Mutating a three-helix minibinder against asymmetrical bis(5'-nucleosyl)-tetraphosphatase

The target is bis(5'-nucleosyl)-tetraphosphatase [asymmetrical], with the sequence: MLRKKTIGLIIFKKQGPAIRYLLLHHGGDYWNFPKGRPEAGEAERETALRELREETGIGEVKVIDGFLDGYDYDFDTKIENGEKQQINKTAIFFLGEVGETAVEVSHEHLDFGWFDYETALKRLFYQNGRDLLKRVHKFIVAGQEIVL

The starting binder is: QEFSEDVIEDMYAFAQFRYGEEQVPQEVADRLVEKAEQIAEKIGGTPEELMNIFSELIKAYLAQ

Predicted starting complex, target first:
């Protein structure tokens, strides 16, 4: 089994009382958070910020202290020589707030959307990704109640 | 044009998590990945276009 790690940012913005989440479209029904593989010598937060900028053009983000969470999943793939390879992927995410910002996805790779909580849950097809968003939403809502 | 390992891995993960091995067995996923790559190469497609093609091939397979 090969073990691979990706690191990303779950991005939200506030529009009055509403919370909108950024998801990137990978094709078909596949929507997910911005993320990617670390480069040599990168700290995890550095990877998340670089991947966000590369995939979305977003460079101004408030990384929220006290949140770092994730999930892992297993799947089988076919490698170069035609043999089956089992892979475990771990995805970890920082949480980031943005204001009004333009999103410019790479013209070759991604589309994007800002979704309310319920719609974002429906777009995420991994159950562990949906469970992660539930924890994120609870964390953000709890913070709003505390701050007056 | 060769697609990255990451895109190919996402295709397999998508098939497994969206449909499961009982609906899209590994042997089928392998064939559909190869076919999707061939189509995407002919049109000079992006990774997103590759995933779109793959998703449509799965849907066609399941509709049989």

All structures and binding effects described here come from computational prediction, and none has been measured.

The first design carries Asp6→Trp/Phe17→Trp. In the starting binder, Asp6 forms a salt bridge with target Arg37, and Phe17 lies against target Tyr73, Phe125 and Tyr126. The design scores far below the start and cannot be placed reliably on the target. Losing a charge pair and crowding an aromatic patch are both plausible causes.

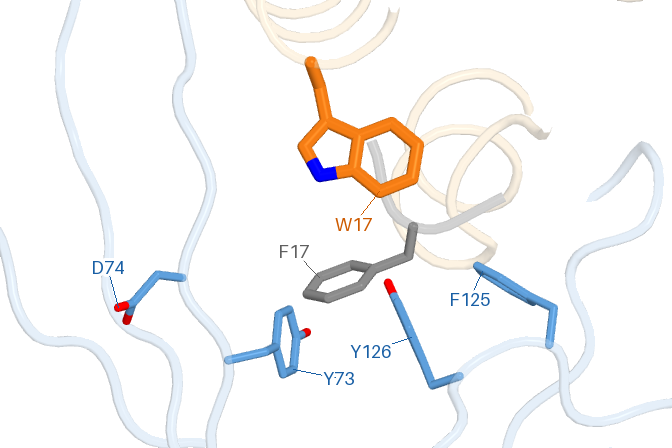
Phe17→Trp laid onto the starting pose near target Tyr73, Phe125 and Tyr126, with the old side chain gray, the new one orange and target residues blue. Only one of the repeated predictions is pictured each time, with dashes for its possible hydrogen bonds; the text counts only contacts that most of the models share.

Ala13→Thr/Gln16→Lys/Phe17→His/Met51→Phe changes the aromatic contact at 17 along with Ala13 and Gln16, which both touch target Phe75, and Met51, which meets target His26, Gly27 and Tyr30. Gln16 also hydrogen-bonds to the backbone of target Asp74. The modelled interface deteriorates sharply. With no dependable pose, the loss cannot be assigned to any one mutation.

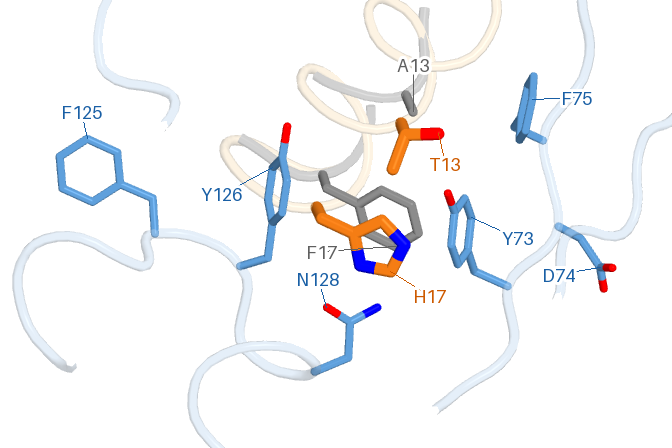
Phe17→His and Ala13→Thr with target Tyr73, Phe75, Phe125 and Tyr126.

In Tyr12→Gly/Glu48→Thr, the original tyrosine covers target Phe75, Asp76 and Thr77, while the glutamate rests against target His26, His109 and Leu110. This design is far inferior by the score, and its placement is uncertain. Both replacements offer less contact surface, and glycine may also loosen the first helix.

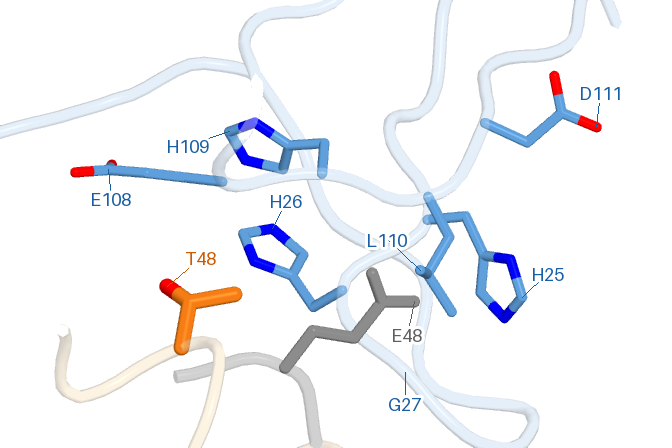
Glu48→Thr with target His26, His109 and Leu110.

Tyr12→Asp/Gln16→Trp replaces two residues that face the target strand around Phe75. It scores below the start, without a trustworthy pose. Aspartate probably substitutes poorly for a ring lying on a phenylalanine, and it brings negative charge toward target Asp76, although the bulky tryptophan could also contribute.

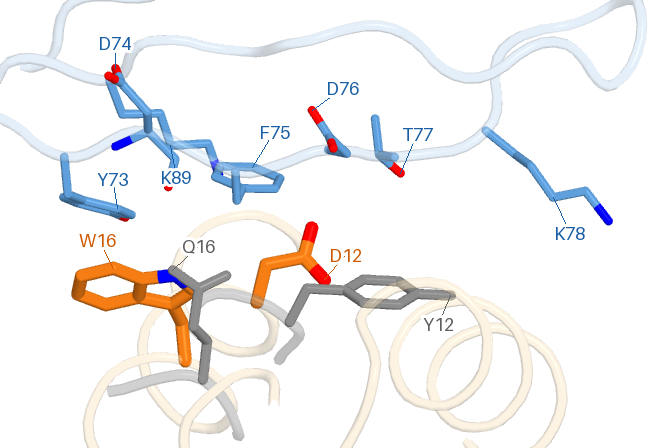
Tyr12→Asp and Gln16→Trp with target Asp74, Phe75, Asp76 and Thr77.

Glu5→Trp/Pro47→His involves a glutamate paired with target Lys4 and a proline that only grazes target Glu108. The result is inferior by the score, and the binding mode is unresolved. Tryptophan cannot form the salt bridge, which may account for some of the decline.

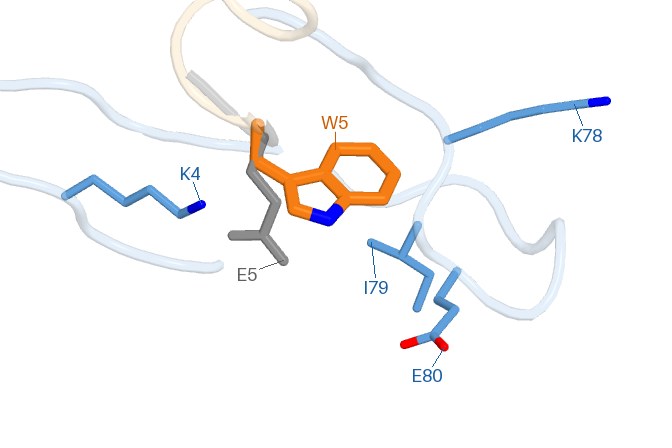
Glu5→Trp with target Lys4, Lys78 and Ile79.

The next design is Glu9→Met/Gln26→Ser. Glu9 touches target Phe75 and Ile87 and forms salt bridges with target Lys4, Arg37 and Lys89; Gln26 touches target Asp76. The design scores below the start and has no reliable placement. Methionine offers similar reach to glutamate, but presumably leaves the cluster of positive charges without its partner.

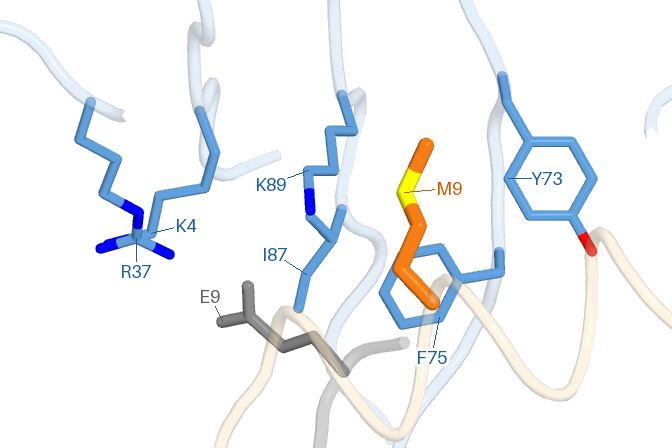
Glu9→Met with target Lys4, Arg37, Phe75 and Lys89.

Glu9→Gly/Phe14→Ser changes the same glutamate together with Phe14, which sits against target Asp29, Tyr30 and Phe125. The modelled interface deteriorates greatly, leaving the pose in doubt. Removing both the charge and an aromatic ring probably strips too much from the first helix.

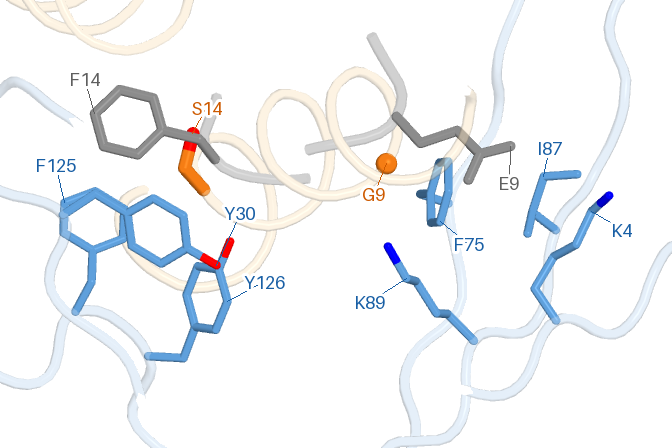
Glu9→Gly and Phe14→Ser with target Lys4, Tyr30, Lys89 and Phe125.

Glu9→Ala/Phe14→Leu tests those positions with residues that favor helices. It too scores far below the start, with an uncertain pose. Helix propensity and a hydrophobic residue at 14 therefore seem insufficient to replace the original pair. The starting binder remains the best design so far.

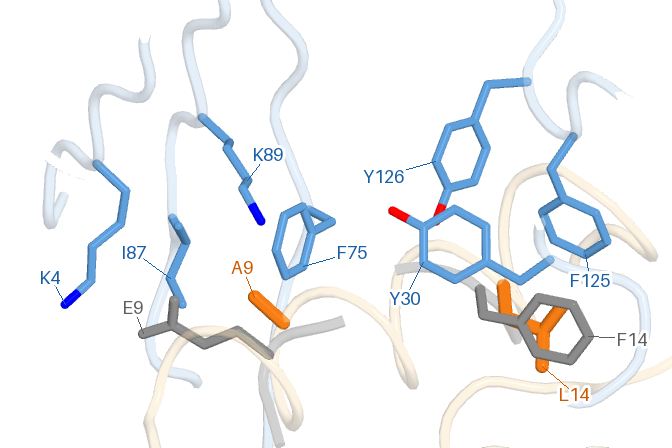
Glu9→Ala and Phe14→Leu with target Lys4, Tyr30, Lys89 and Phe125.

In Gln26→Leu/Asn52→Thr, the glutamine being replaced touches only target Asp76, and the asparagine hydrogen-bonds to the backbone of target Gly28. This design is superior by the score and becomes the best design so far, so both mutations are carried forward. Leu26 spreads across target Asp76, Thr77, Lys78 and Lys84, while Thr52 preserves the hydrogen bond. Binder Gln16 also shifts its hydrogen bond from the backbone of target Asp74 to that of Asp76. The wider contact at 26 is a likely source of the gain, since leucine can nestle against the hydrocarbon parts of threonine and lysine, but neither mutation is tested alone.

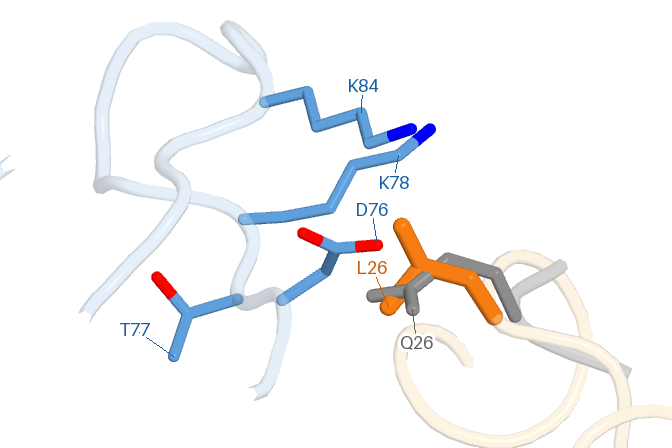
Gln26→Leu with target Asp76, Thr77, Lys78 and Lys84.

Phe17→Gln/Met51→Phe is made on this new background, where Phe17 contacts target Tyr73 and Met51 contacts target His26, Gly27 and Tyr30. It scores below the best design so far. Phe51 keeps the methionine's partners, whereas Gln17 leaves Tyr73 for target Phe125 and Tyr126. Binder Asp6 and Asp10 gain salt bridges with target Lys35, and Asp10 trades its contact with target Tyr30 for a hydrogen bond to Tyr73. These additions do not compensate, perhaps because an amide fits the aromatic patch less well than a phenyl ring.

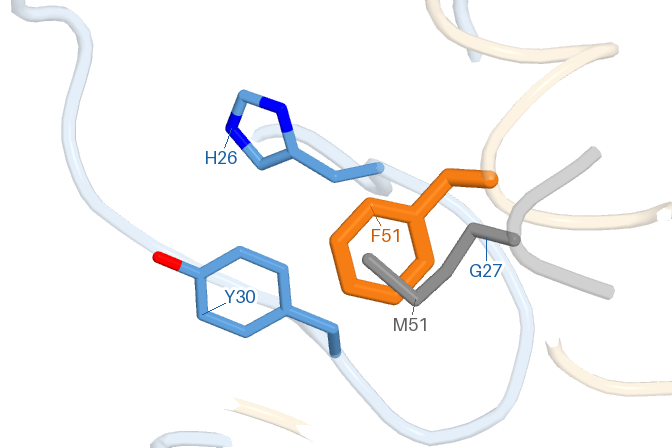
Met51→Phe with target His26, Gly27 and Tyr30.

Tyr12→Ile/Arg18→Gln replaces a ring now lying on target Phe75, Thr77 and Lys78, and an arginine that pairs with target Asp29 and touches Phe125. The design is far inferior by the score and cannot be positioned with confidence. Isoleucine lacks tyrosine's flat face and glutamine lacks the positive charge; either loss could matter.

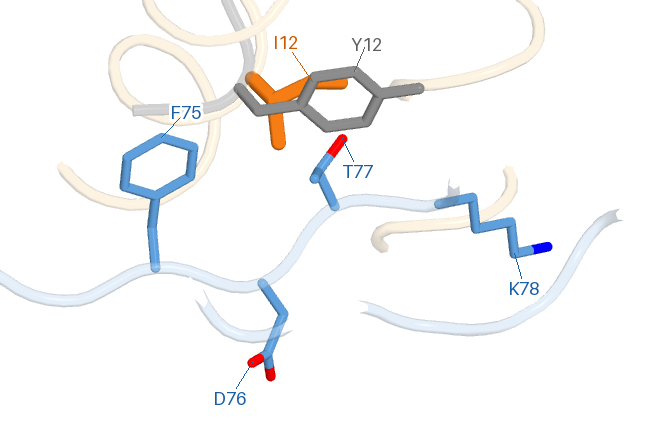
Tyr12→Ile with target Phe75, Thr77 and Lys78.

Phe17→Trp/Leu26→Lys alters the contact with target Tyr73 and the broad contact spanning target Asp76 to Lys78 and Lys84. The modelled interface deteriorates. Trp17 touches Tyr73 and target Tyr126 and hydrogen-bonds to the backbone of target Asp74, but Lys26 retains only Asp76. Binder Glu21 also comes close to the like charge of Asp76. A lysine beside two target lysines is probably a poor exchange for leucine, though the tryptophan may share responsibility.

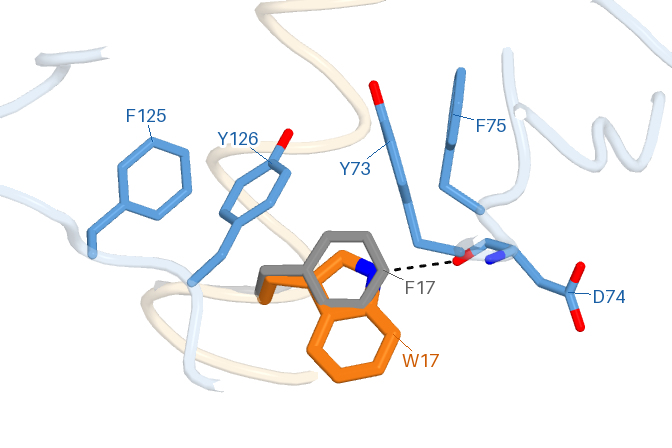
Phe17→Trp with target Tyr73, Asp74, Phe125 and Tyr126.

In Gln16→Val/Asp30→Tyr, Gln16 touches target Phe75 and hydrogen-bonds to the Asp76 backbone, while Asp30 leans on target Lys78. The score is essentially unchanged, and the mutations are not kept. Val16 only brushes Phe75, the new tyrosine stays against Lys78, and binder Glu27 gains a salt bridge with that lysine. The hydrogen bond at 16 appears dispensable here, or else its loss is offset.

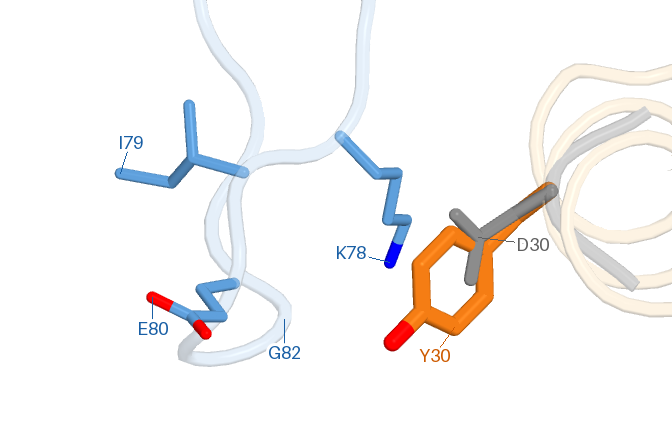
Asp30→Tyr with target Lys78, Ile79 and Glu80.

Glu27→Asp/Val33→Leu changes two second-helix residues with no steady target contact in the best design so far. The design scores above it and takes its place, with both mutations retained. Asp27 forms a salt bridge with target Lys78, and the shorter side chain may hold its charge there more steadily. Leu33 still makes no consistent target contact, so any benefit from it would probably arise within the binder.

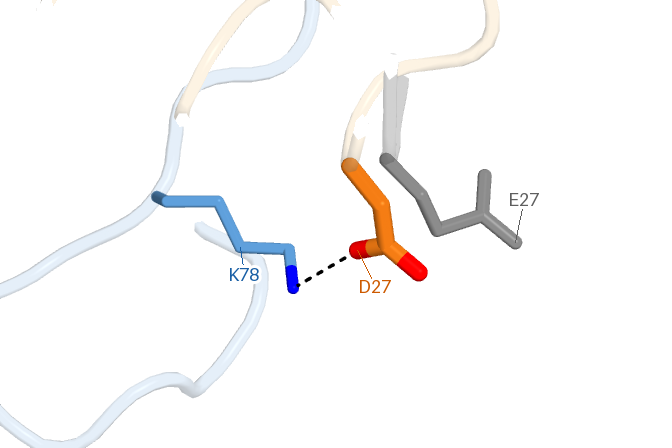
Glu27→Asp with target Lys78.

Glu9→Asp/Glu48→Phe concerns the glutamate among target Lys4, Arg37 and Lys89 and another that now touches only target His26. The design scores about level with the best design so far and is set aside. Asp9 keeps the lysine salt bridges and the contact with target Phe75, but no longer reaches Arg37 or Ile87. Phe48 extends over target His25, His26, Gly27, His109 and Leu110. A loss at 9 may cancel a gain at 48, or both may be nearly neutral.

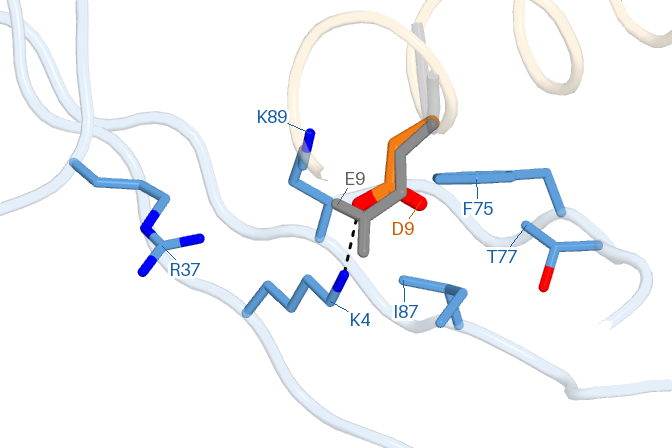
Glu9→Asp with target Lys4, Arg37, Phe75, Ile87 and Lys89.

Glu9→Trp/Asp27→Ser replaces that same acid at 9 and the partner of target Lys78. It is inferior by the score. Trp9 contacts target Leu2, Lys4, Phe75, Thr77 and Ile87, while Ser27 merely skims target Ile79. The salt bridges at both positions vanish, as does the one between binder Glu5 and Lys4, and binder Tyr12 loses Phe75. Added hydrophobic surface apparently cannot make up for the charge pairing on this lysine-rich face.

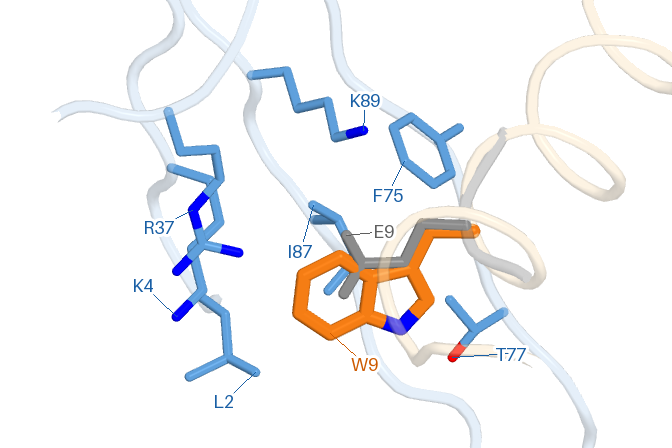
Glu9→Trp with target Leu2, Lys4, Phe75, Thr77 and Ile87.

Arg18→Lys/Thr52→Ser changes the partners of target Asp29 and the Gly28 backbone. The modelled interface holds steady, and the best design so far stays in place. Lys18 keeps the salt bridge and Ser52 the hydrogen bond, suggesting that these sites accept different side chains that do the same job.

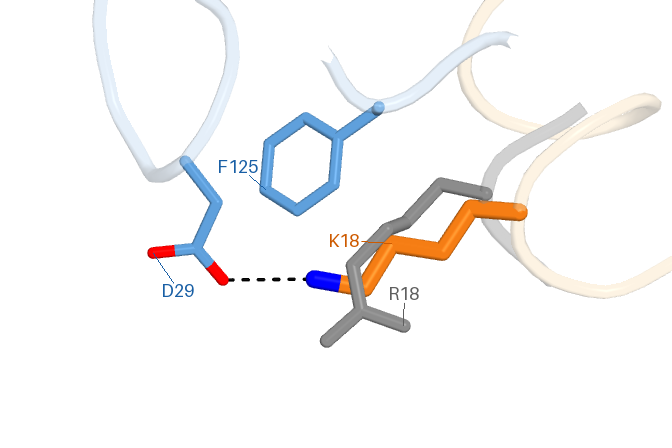
Arg18→Lys with target Asp29 and Phe125.

Glu5→Ile/Glu9→Pro/Arg18→Lys/Asp30→Arg replaces both glutamates paired with target Lys4 and Arg37, along with the residues facing target Asp29 and Lys78. It scores far below the best design so far, with no credible pose. Lys18 has already been tolerated, so suspicion falls on the other mutations: they remove acids from a positive surface, put proline into a helix and bring arginine toward a lysine.

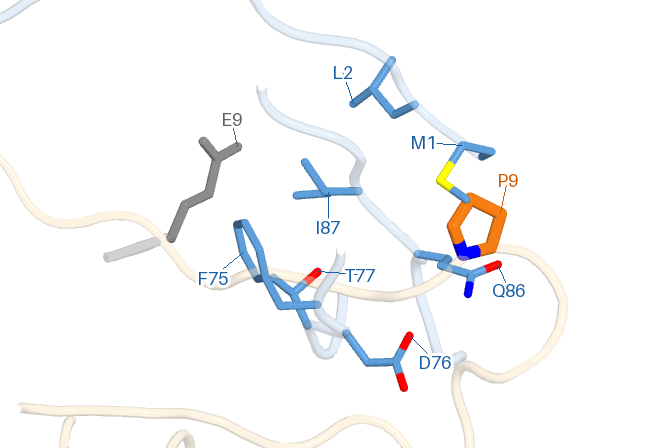
Glu9→Pro laid onto the earlier design's pose near target Phe75, Thr77 and Ile87.

In Arg18→Lys/Ala29→Ile/Glu48→Phe/Ser55→Asp, Arg18 pairs with target Asp29, Ala29 has no steady target contact, Glu48 touches target His26, and Ser55 lightly meets target Gly28. The modelled interface improves, and all four mutations are kept. Lys18 preserves the salt bridge and adds contact with target Phe125, Phe48 covers target His25, His26 and Gly27, and binder Phe17 shifts from target Tyr73 to Phe125. Ile29 remains off the interface. The broader packing may help, but Lys18 and Phe48 have each appeared in a design with an unchanged score, and Asp55 sits near the like charge of target Asp29. The contacts thus explain the gain only in part.

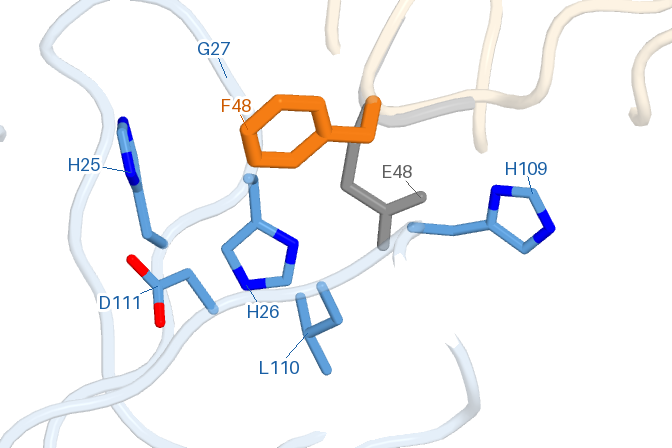
Glu48→Phe with target His25, His26, Gly27 and His109.

This last design is the best overall, scoring far above the start with a confidently predicted interface. It carries Arg18→Lys/Gln26→Leu/Glu27→Asp/Ala29→Ile/Val33→Leu/Glu48→Phe/Asn52→Thr/Ser55→Asp.

Its sequence is: QEFSEDVIEDMYAFAQFKYGEEQVPLDVIDRLLEKAEQIAEKIGGTPFELMTIFDELIKAYLAQ

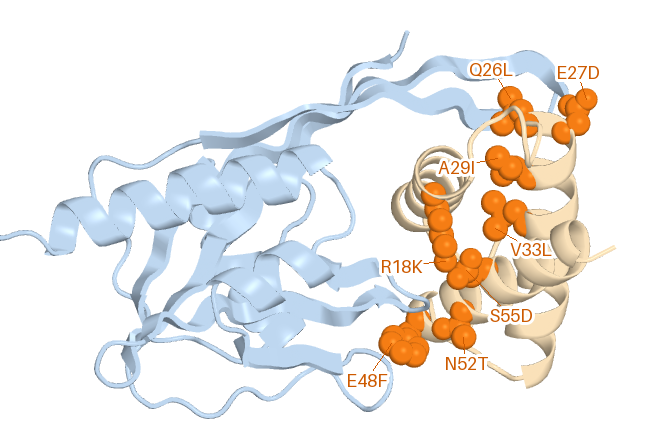
The final complex, with the target pale blue, the binder pale orange and side chains that differ from the start shown as orange spheres.

The predictions favor a binder whose first helix matches both the charged and the aromatic patches of this target. Acids at binder positions 5, 6 and 9 face target Lys4, Arg37 and Lys89, and every design with an uncharged residue at 9 scores lower. Tyr12 and Ala13 lie against target Phe75, while Phe14 and Phe17 meet the patch formed by target Tyr30, Phe125 and Tyr126. Position 18 suits a positive side chain, arginine or lysine, opposite target Asp29.

On the second helix, the favored arrangement is leucine at 26 against target Asp76 to Lys78 and Lys84, with aspartate at 27 paired to Lys78. On the third, Phe48 and Met51 cover the region around target His26, and a small polar residue at 52 hydrogen-bonds to the Gly28 backbone. The predictions argue against neutralizing the acids, replacing the rings at 12, 14 and 17, putting lysine or serine at 26, and placing glycine or proline in the first helix. Because every design changes several residues together, these preferences are inferences from the pattern of results.